A minibinder against a Streptomyces acyl-CoA thioesterase

The starting design is a 65-residue minibinder that lays its third strand alongside a strand of the target, an acyl-CoA thioesterase from Streptomyces tsukubensis, and rests its helix against a target helix. All structures and binding effects here are predictions, not measurements, and may be mistaken.

Target: MAPYTFPCRLRWSDMDMNRHINNALYATFLEESRLSMFADLVPEDPRVRMVNNFLVAEQSMKFTRQLVYRPEPVSVIMSVAEVRAAAFTLECEIRDEEHTYLTAETLIVAFDLAMNRVRRLTDGEIRSLSRYQG

Starting design: MSTYIAEVTKNGKTVIATLIDGELSVRERFDYFAPDGELSASLEVDDDIETPERLLALALQMVNR

Predicted complex (target, then binder):
Amino acid sequence: MAPYTFPCRLRWSDMDMNRHINNALYATFLEESRLSMFADLVPEDPRVRMVNNFLVAEQSMKFTRQLVYRPEPVSVIMSVAEVRAAAFTLECEIRDEEHTYLTAETLIVAFDLAMNRVRRLTDGEIRSLSRYQG
Amino acid sequence: MSTYIAEVTKNGKTVIATLIDGELSVRERFDYFAPDGELSASLEVDDDIETPERLLALALQMVNR
Repeated sequence: MAPYTFPCRLRWSDMDMNRHINNALYATFLEESRLSMFADLVPEDPRVRMVNNFLVAEQSMKFTRQLVYRPEPVSVIMSVAEVRAAAFTLECEIRDEEHTYLTAETLIVAFDLAMNRVRRLTDGEIRSLSRYQG
Repeated sequence: MSTYIAEVTKNGKTVIATLIDGELSVRERFDYFAPDGELSASLEVDDDIETPERLLALALQMVNR
């Protein structure tokens, strides 16, 4: 029932000509946080890891406040909202103590790279996801 | 009321960026089985406010990511 929190460091070069963090980079921030969260979902066996993957099917983002570079990280906060047989939804927020900069919803599909098809979530994956379910 | 919609599709990825009454949002949809294709893009504007060229640029930037 606890969300996953990823500290996301910004870089000066992330700012565009408008002196704000480039809006396209928020998708990268979400991806980095998602990969960090997925560490427990990937088995230690490299052969299994190579064939079990997660793909983004859809992602919605609302940009609620422009972000300016600062040395302190922002937080990417993610919770699992819905778990299906072969997919799950992440609800995401990028914020600090004072403001929310972005909200997002990401639909993730479990995929089998060797068979090139959608697969069911494993029982281990479902248990891992339940740790972050809201 | 102002509404700007930029939609770009490339190689099975569709990005829809909208700016409605100052509220910016983006929706991304991925079709991993779509064949590679040419870029398609559209821009909708419902009034005579300064063009949202930055909205189309954002959609193009994200579709290429």

Binder L24, V26, E28 and F30 form backbone hydrogen bonds with target F63, M61, Q59 and A57, respectively, and their side chains pack along that target strand. Binder S25 touches target K62, and binder R27 forms a salt bridge with target E58. In the following loop, binder Y32 lies against target L55 and V56, and binder F33 against target F111. From the binder's helix, L58, Q61 and M62 gather around target A24, with M62 also reaching target M61. Binder R65 meets target A27, T28 and E31.

Each step mutates the binder and is compared with the running best, initially the starting design. Mutations come in pairs, so their individual effects are usually uncertain.

Step 1, L24A+L58W, gives a predicted loss. Alanine keeps the backbone bond and packing with target F63, while tryptophan stays on target N23 but trades target A24 for F63. Binder E28 and M62 both lose target M61, suggesting that the redistributed bulk disturbs neighbouring packing.

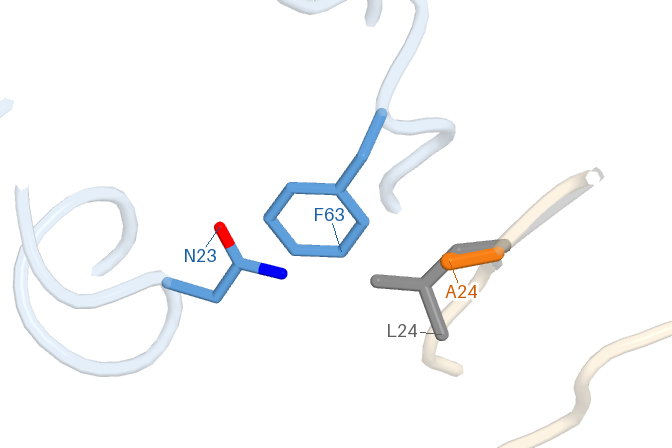
L24A near target N23 and F63, with the old side chain gray, the new one orange and target residues blue. These views use one predicted model apiece and draw its polar contacts as dashes; some don't hold up in repeat predictions, and the text doesn't count them.

Step 2, E7T+T51I, is predicted to be beneficial. Neither position, in the binder's first strand and its helix respectively, touches the target steadily before or after. Threonine suits strands and may support the fold, but the contacts offer no explanation. This becomes the running best.

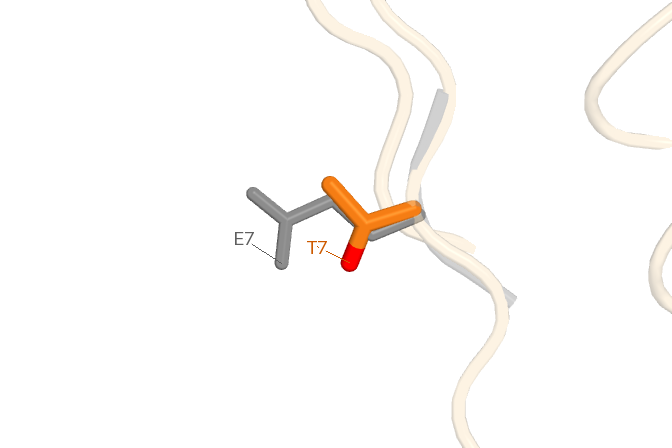
E7T, with no target residue close enough to draw.

Step 3, V26Y+M62F, brings a large predicted loss. Binder V26 had packed against target M61 and F63, and binder M62 against target A24 and M61; the variant has no reliable placement. Aromatic rings converging on the same methionine may overcrowd the space between strand and helix.

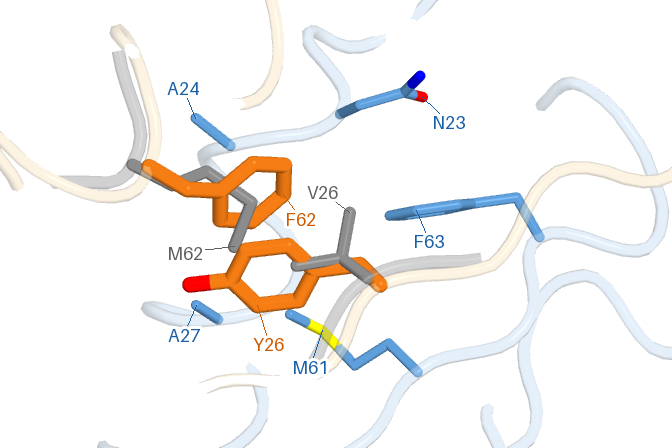
V26Y+M62F with target N23, A24, A27, M61 and F63.

In step 4, L24F+Q61F, predicted affinity is lower. The phenylalanines preserve the old contacts, position 24 with target F63 and position 61 with target A24. However, binder E28 and M62 come away from target M61, and binder R65 loses its salt bridge to target E31. The larger rings may shift how the binder sits.

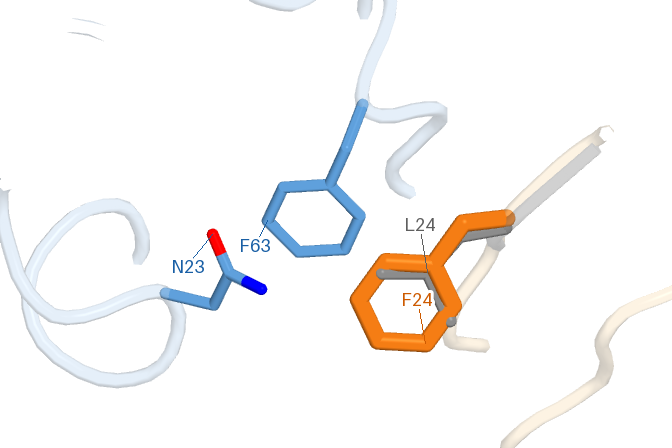
L24F beside target N23 and F63.

Step 5, P52G+L60K, yields a large predicted gain. Both positions are in the binder's helix, and neither the old nor the new residues have lasting target contacts. Glycine frees the backbone and lysine replaces a hydrophobic side chain with a charged one, so an effect on the fold is plausible, though unproven. Both join the running best.

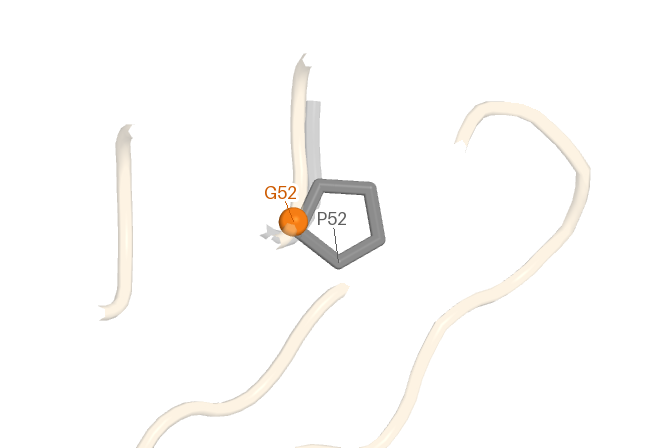
P52G, with no target residue within drawing range.

Step 6, F30W+Q61H, is predicted to be neutral. Tryptophan keeps the backbone bond to target A57 and the packing on V56, while its side chain exchanges A57 for E58 and Q59. Histidine sits on target A24 as glutamine did. Binder R29 gains a salt bridge to target E58, and binder E28 loses target M61. Position 30 appears to have room for a larger ring, but the running best stands.

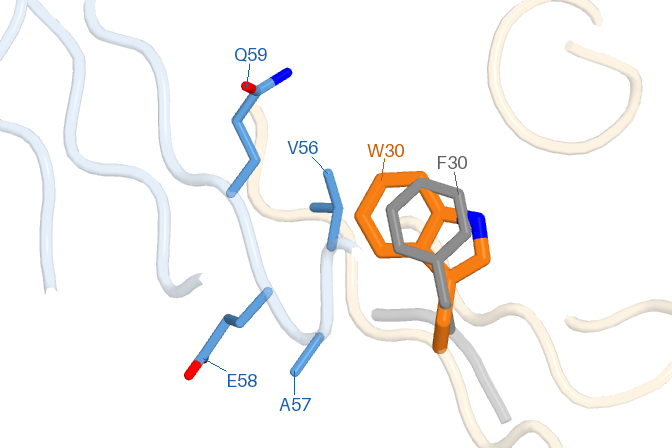
F30W along target V56, A57, E58 and Q59.

With F30M+Y32I in step 7, predicted affinity is much lower. The original rings covered target L55, V56 and A57, and binder Y32 also hydrogen-bonded to the backbone of target V56. The variant cannot be positioned with confidence. Methionine and isoleucine are hydrophobic too, so the broad aromatic faces or that hydrogen bond may be what is missing.

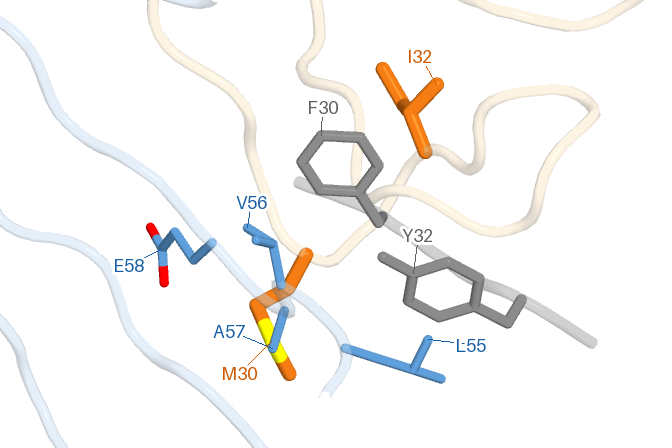
F30M+Y32I laid onto the earlier design's pose, with target L55, V56, A57 and E58.

Step 8, E28T+F30V, is predicted to be strongly deleterious. Binder E28 had hydrogen-bonded to target Q59 and packed on target M61, while binder F30 covered target V56 and A57. No dependable binding arrangement emerges. Threonine and valine favor strands, but are probably too short to replace these contacts.

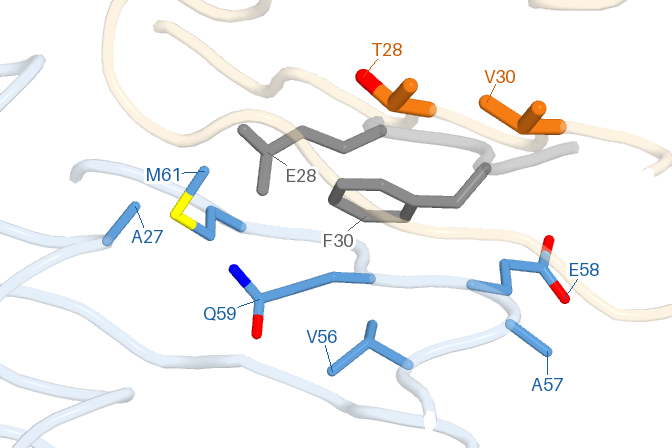
E28T+F30V with target A27, V56, A57, E58, Q59 and M61.

For step 9, Y32M+M62W, the result is a large predicted loss. Methionine touches target L55 and F111 but gives up tyrosine's packing and hydrogen bond at target V56. Tryptophan keeps target A24 and M61 and adds N23, A27 and F63. Despite this wider reach and some new contacts along the strand, binder F30 loses target V56, binder L58 loses target A24, and binder E28 loses target M61. Extra contacts need not mean a better fit: the big ring may displace its neighbours, or the missing tyrosine may loosen the loop.

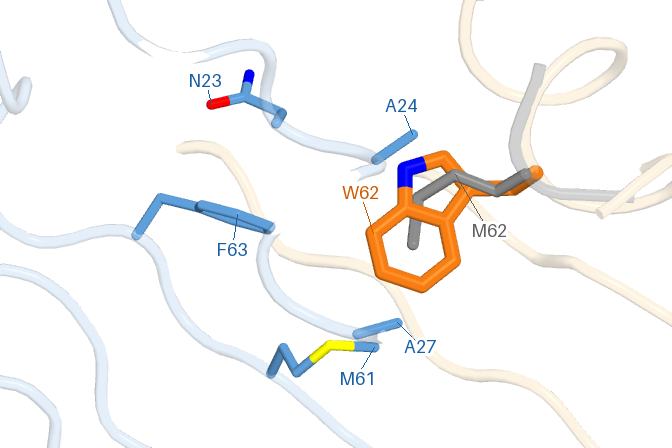
M62W among target N23, A24, A27, M61 and F63.

Step 10, V26Q+E28R, lowers predicted affinity sharply. The old residues both paired with the target strand and packed on target M61; the variant's placement is uncertain. Putting a polar amide against the hydrophobic target M61 and F63 is a plausible cost, although the charge at position 28 reverses at the same time.

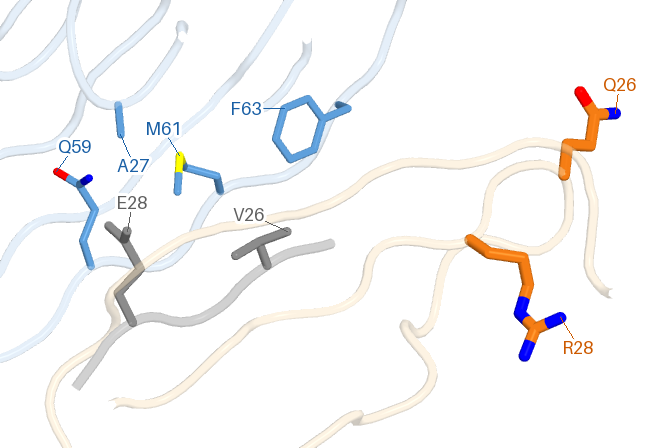
V26Q+E28R laid onto the earlier design's pose, with target A27, Q59, M61 and F63.

Step 11, L24N+E28D, produces a large predicted loss. The model finds no convincing way to seat this variant. Asparagine offers target F63 a polar group in place of leucine, and aspartate keeps glutamate's charge but may be too short to reach target Q59 and M61 in the same way.

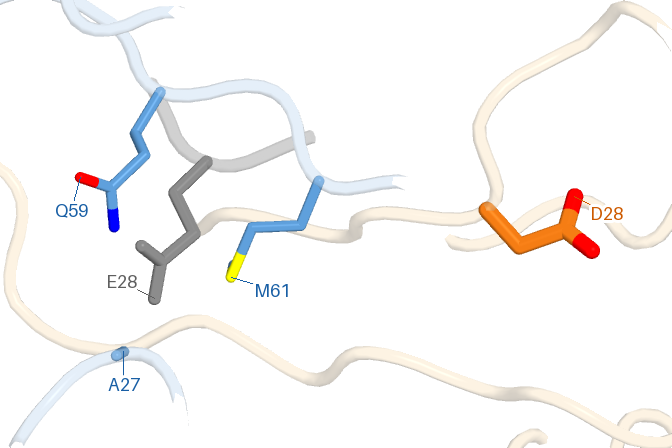
E28D laid onto the earlier design's pose, with target A27, Q59 and M61.

After D36P+G37S in step 12, predicted affinity is higher. These binder loop positions have no consistent contact with the target in either version. Proline and serine restrict the backbone more than the residues they replace, which might steady the loop following binder Y32 and F33. The pair is carried forward in the running best.

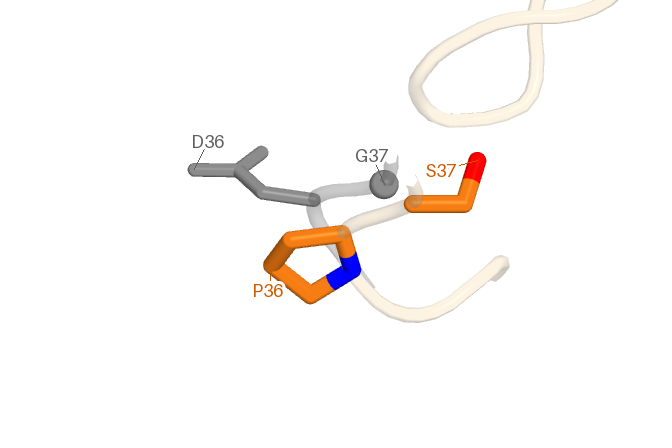
D36P+G37S, with no target residue near enough to show.

Step 13, R27Y+L58Y, is predicted to be highly deleterious. Binder R27 had supplied a salt bridge to target E58, and binder L58 had packed against target N23 and A24. The variant lacks a trustworthy modelled position. Tyrosine cannot form that salt bridge and may be too bulky against the target helix; either could contribute.

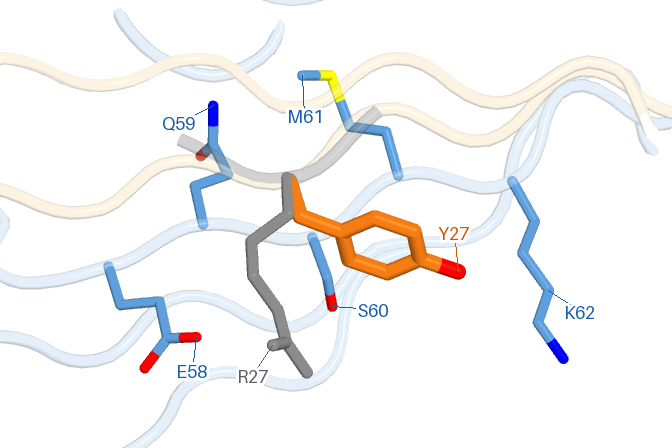
R27Y laid onto the earlier design's pose, with target E58, Q59, S60, M61 and K62.

Step 14, L24V+V26I, results in a predicted loss. Both positions keep their backbone bonds and packing partners, target F63 and M61, yet binder E28 and M62 lose target M61. As in steps 1 and 4, replacing binder L24 accompanies a change further along the interface, hinting that leucine's shape helps set the fit.

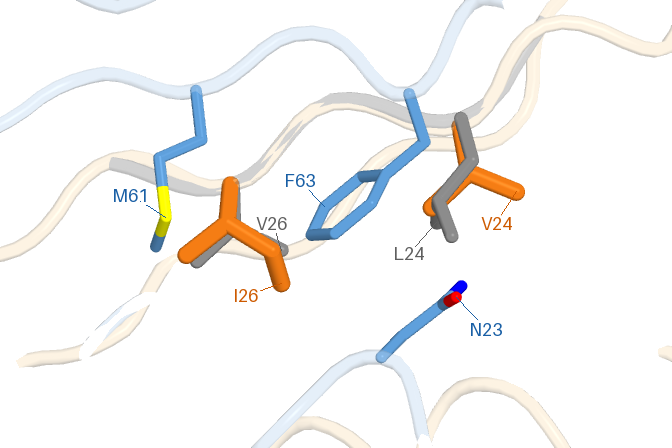
L24V+V26I with target N23, M61 and F63.

Step 15, E28R+R65Y, leaves predicted affinity about the same. Arginine reproduces glutamate's hydrogen bonds with target Q59 and its packing on target M61. Tyrosine gives up target A27 and the E31 salt bridge, and packs on target A24 and T28 instead. Length therefore seems to matter more than charge at position 28, which points to V26Q as the likelier problem in step 10. The running best is unchanged.

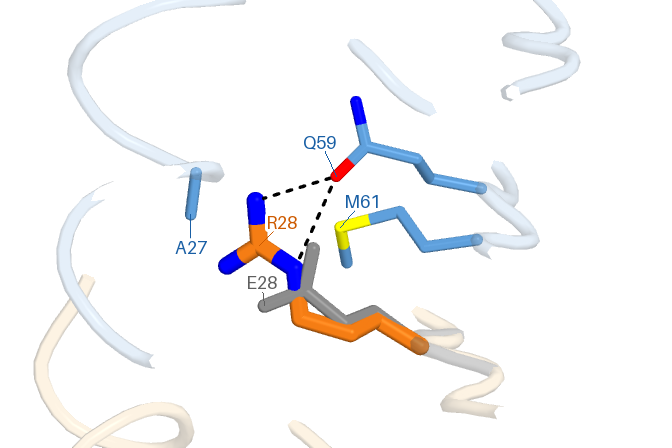
E28R near target A27, Q59 and M61.

L58R+R65A, in step 16, is predicted to be deleterious. Arginine packs on and hydrogen-bonds to target N23 but loses leucine's contact with target A24. Alanine only grazes target A24, leaving target A27 and E31 behind, and binder M62 shifts from target M61 toward N23. Since step 15 tolerates losing the E31 salt bridge, reduced packing is the more likely explanation.

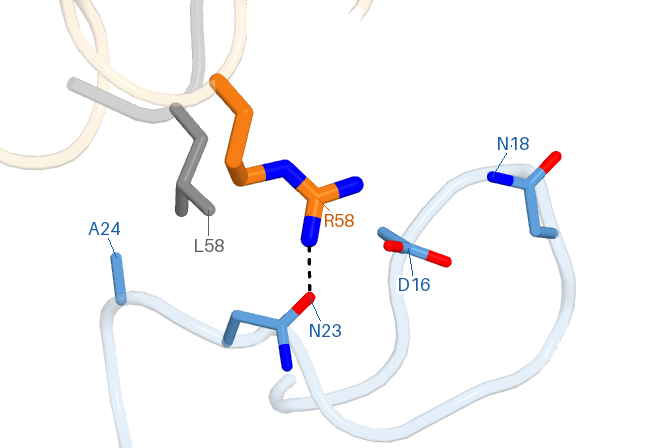
L58R with target D16, N18, N23 and A24.

Step 17, V26I+L58I, makes little predicted difference. Isoleucine at 26 retains valine's contacts with target M61 and F63. Isoleucine at 58 leaves target A24 and merely brushes N23, while binder Q61 gains a hydrogen bond to target N22. The running best stays, and the apparent tolerance of V26I makes L24V the stronger suspect in step 14.

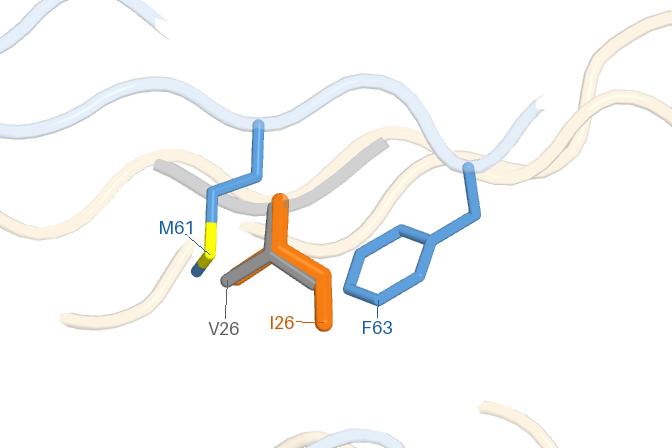
V26I against target M61 and F63.

Step 18, S25T+V26N, carries a large predicted loss. Binder S25 had only skimmed target M61, K62 and F63, whereas binder V26 packed on M61 and F63. The variant settles into no well-defined position. As with glutamine in step 10, a polar amide probably suits this hydrophobic patch poorly.

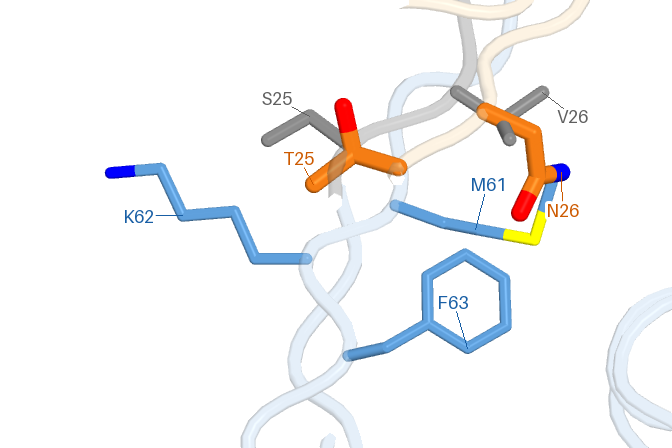
S25T+V26N laid onto the earlier design's pose, with target M61, K62 and F63.

Step 19, S25T+Q61E, is neutral in the prediction. Threonine, like serine, only skims the target strand. Glutamate stays on target A24 and adds a hydrogen bond to target N22. Binder E23 gains a salt bridge to target K62 and binder R27 touches target S60, while binder R65 loses target A27. The new polar contacts bring no net benefit, so the running best stands. Tolerance of S25T here implicates V26N in step 18.

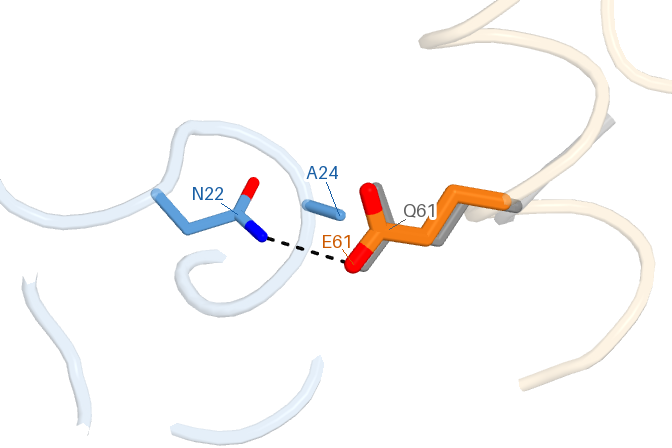
Q61E beside target N22 and A24.

The overall best is the design from step 12, carrying E7T+T51I+P52G+L60K+D36P+G37S. It shows a large predicted gain over the start and a confidently modelled interface. None of its mutations touches the target steadily, so the benefit is presumably indirect. The original interface largely persists, with binder R29 now also forming a salt bridge to target E58.

Final design: MSTYIATVTKNGKTVIATLIDGELSVRERFDYFAPPSELSASLEVDDDIEIGERLLALAKQMVNR

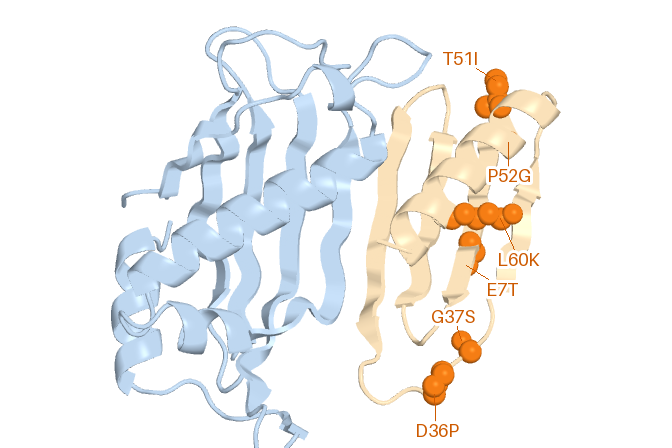
The final complex, with the target pale blue, the binder pale orange and side chains that differ from the start as orange spheres.

For this target, the predictions favor a binder strand paired through its backbone with target A57, Q59, M61 and F63. On the binder, they favor leucine at 24 against target F63, valine or isoleucine at 26 against target M61 and F63, and a long side chain capable of hydrogen bonding, glutamate or arginine, at 28. Position 30 suits an aromatic ring, and tyrosine at 32 supplies both packing and a hydrogen bond at target V56. The best design also keeps binder F33 on target F111 and arginines facing target E58.

In the binder's helix, the predictions favor moderate hydrophobic side chains, leucine or isoleucine at 58 and methionine at 62, the latter in contact with target M61. Binder positions 25, 61 and 65 appear more accommodating. Designs fare worse with polar amides at 24 or 26, short side chains at 28, nonaromatic replacements at 30 or 32, or bulky rings at 24, 26, 58 or 62, though each is seen only alongside another mutation. With that interface preserved, the predicted gains come from binder positions away from the target.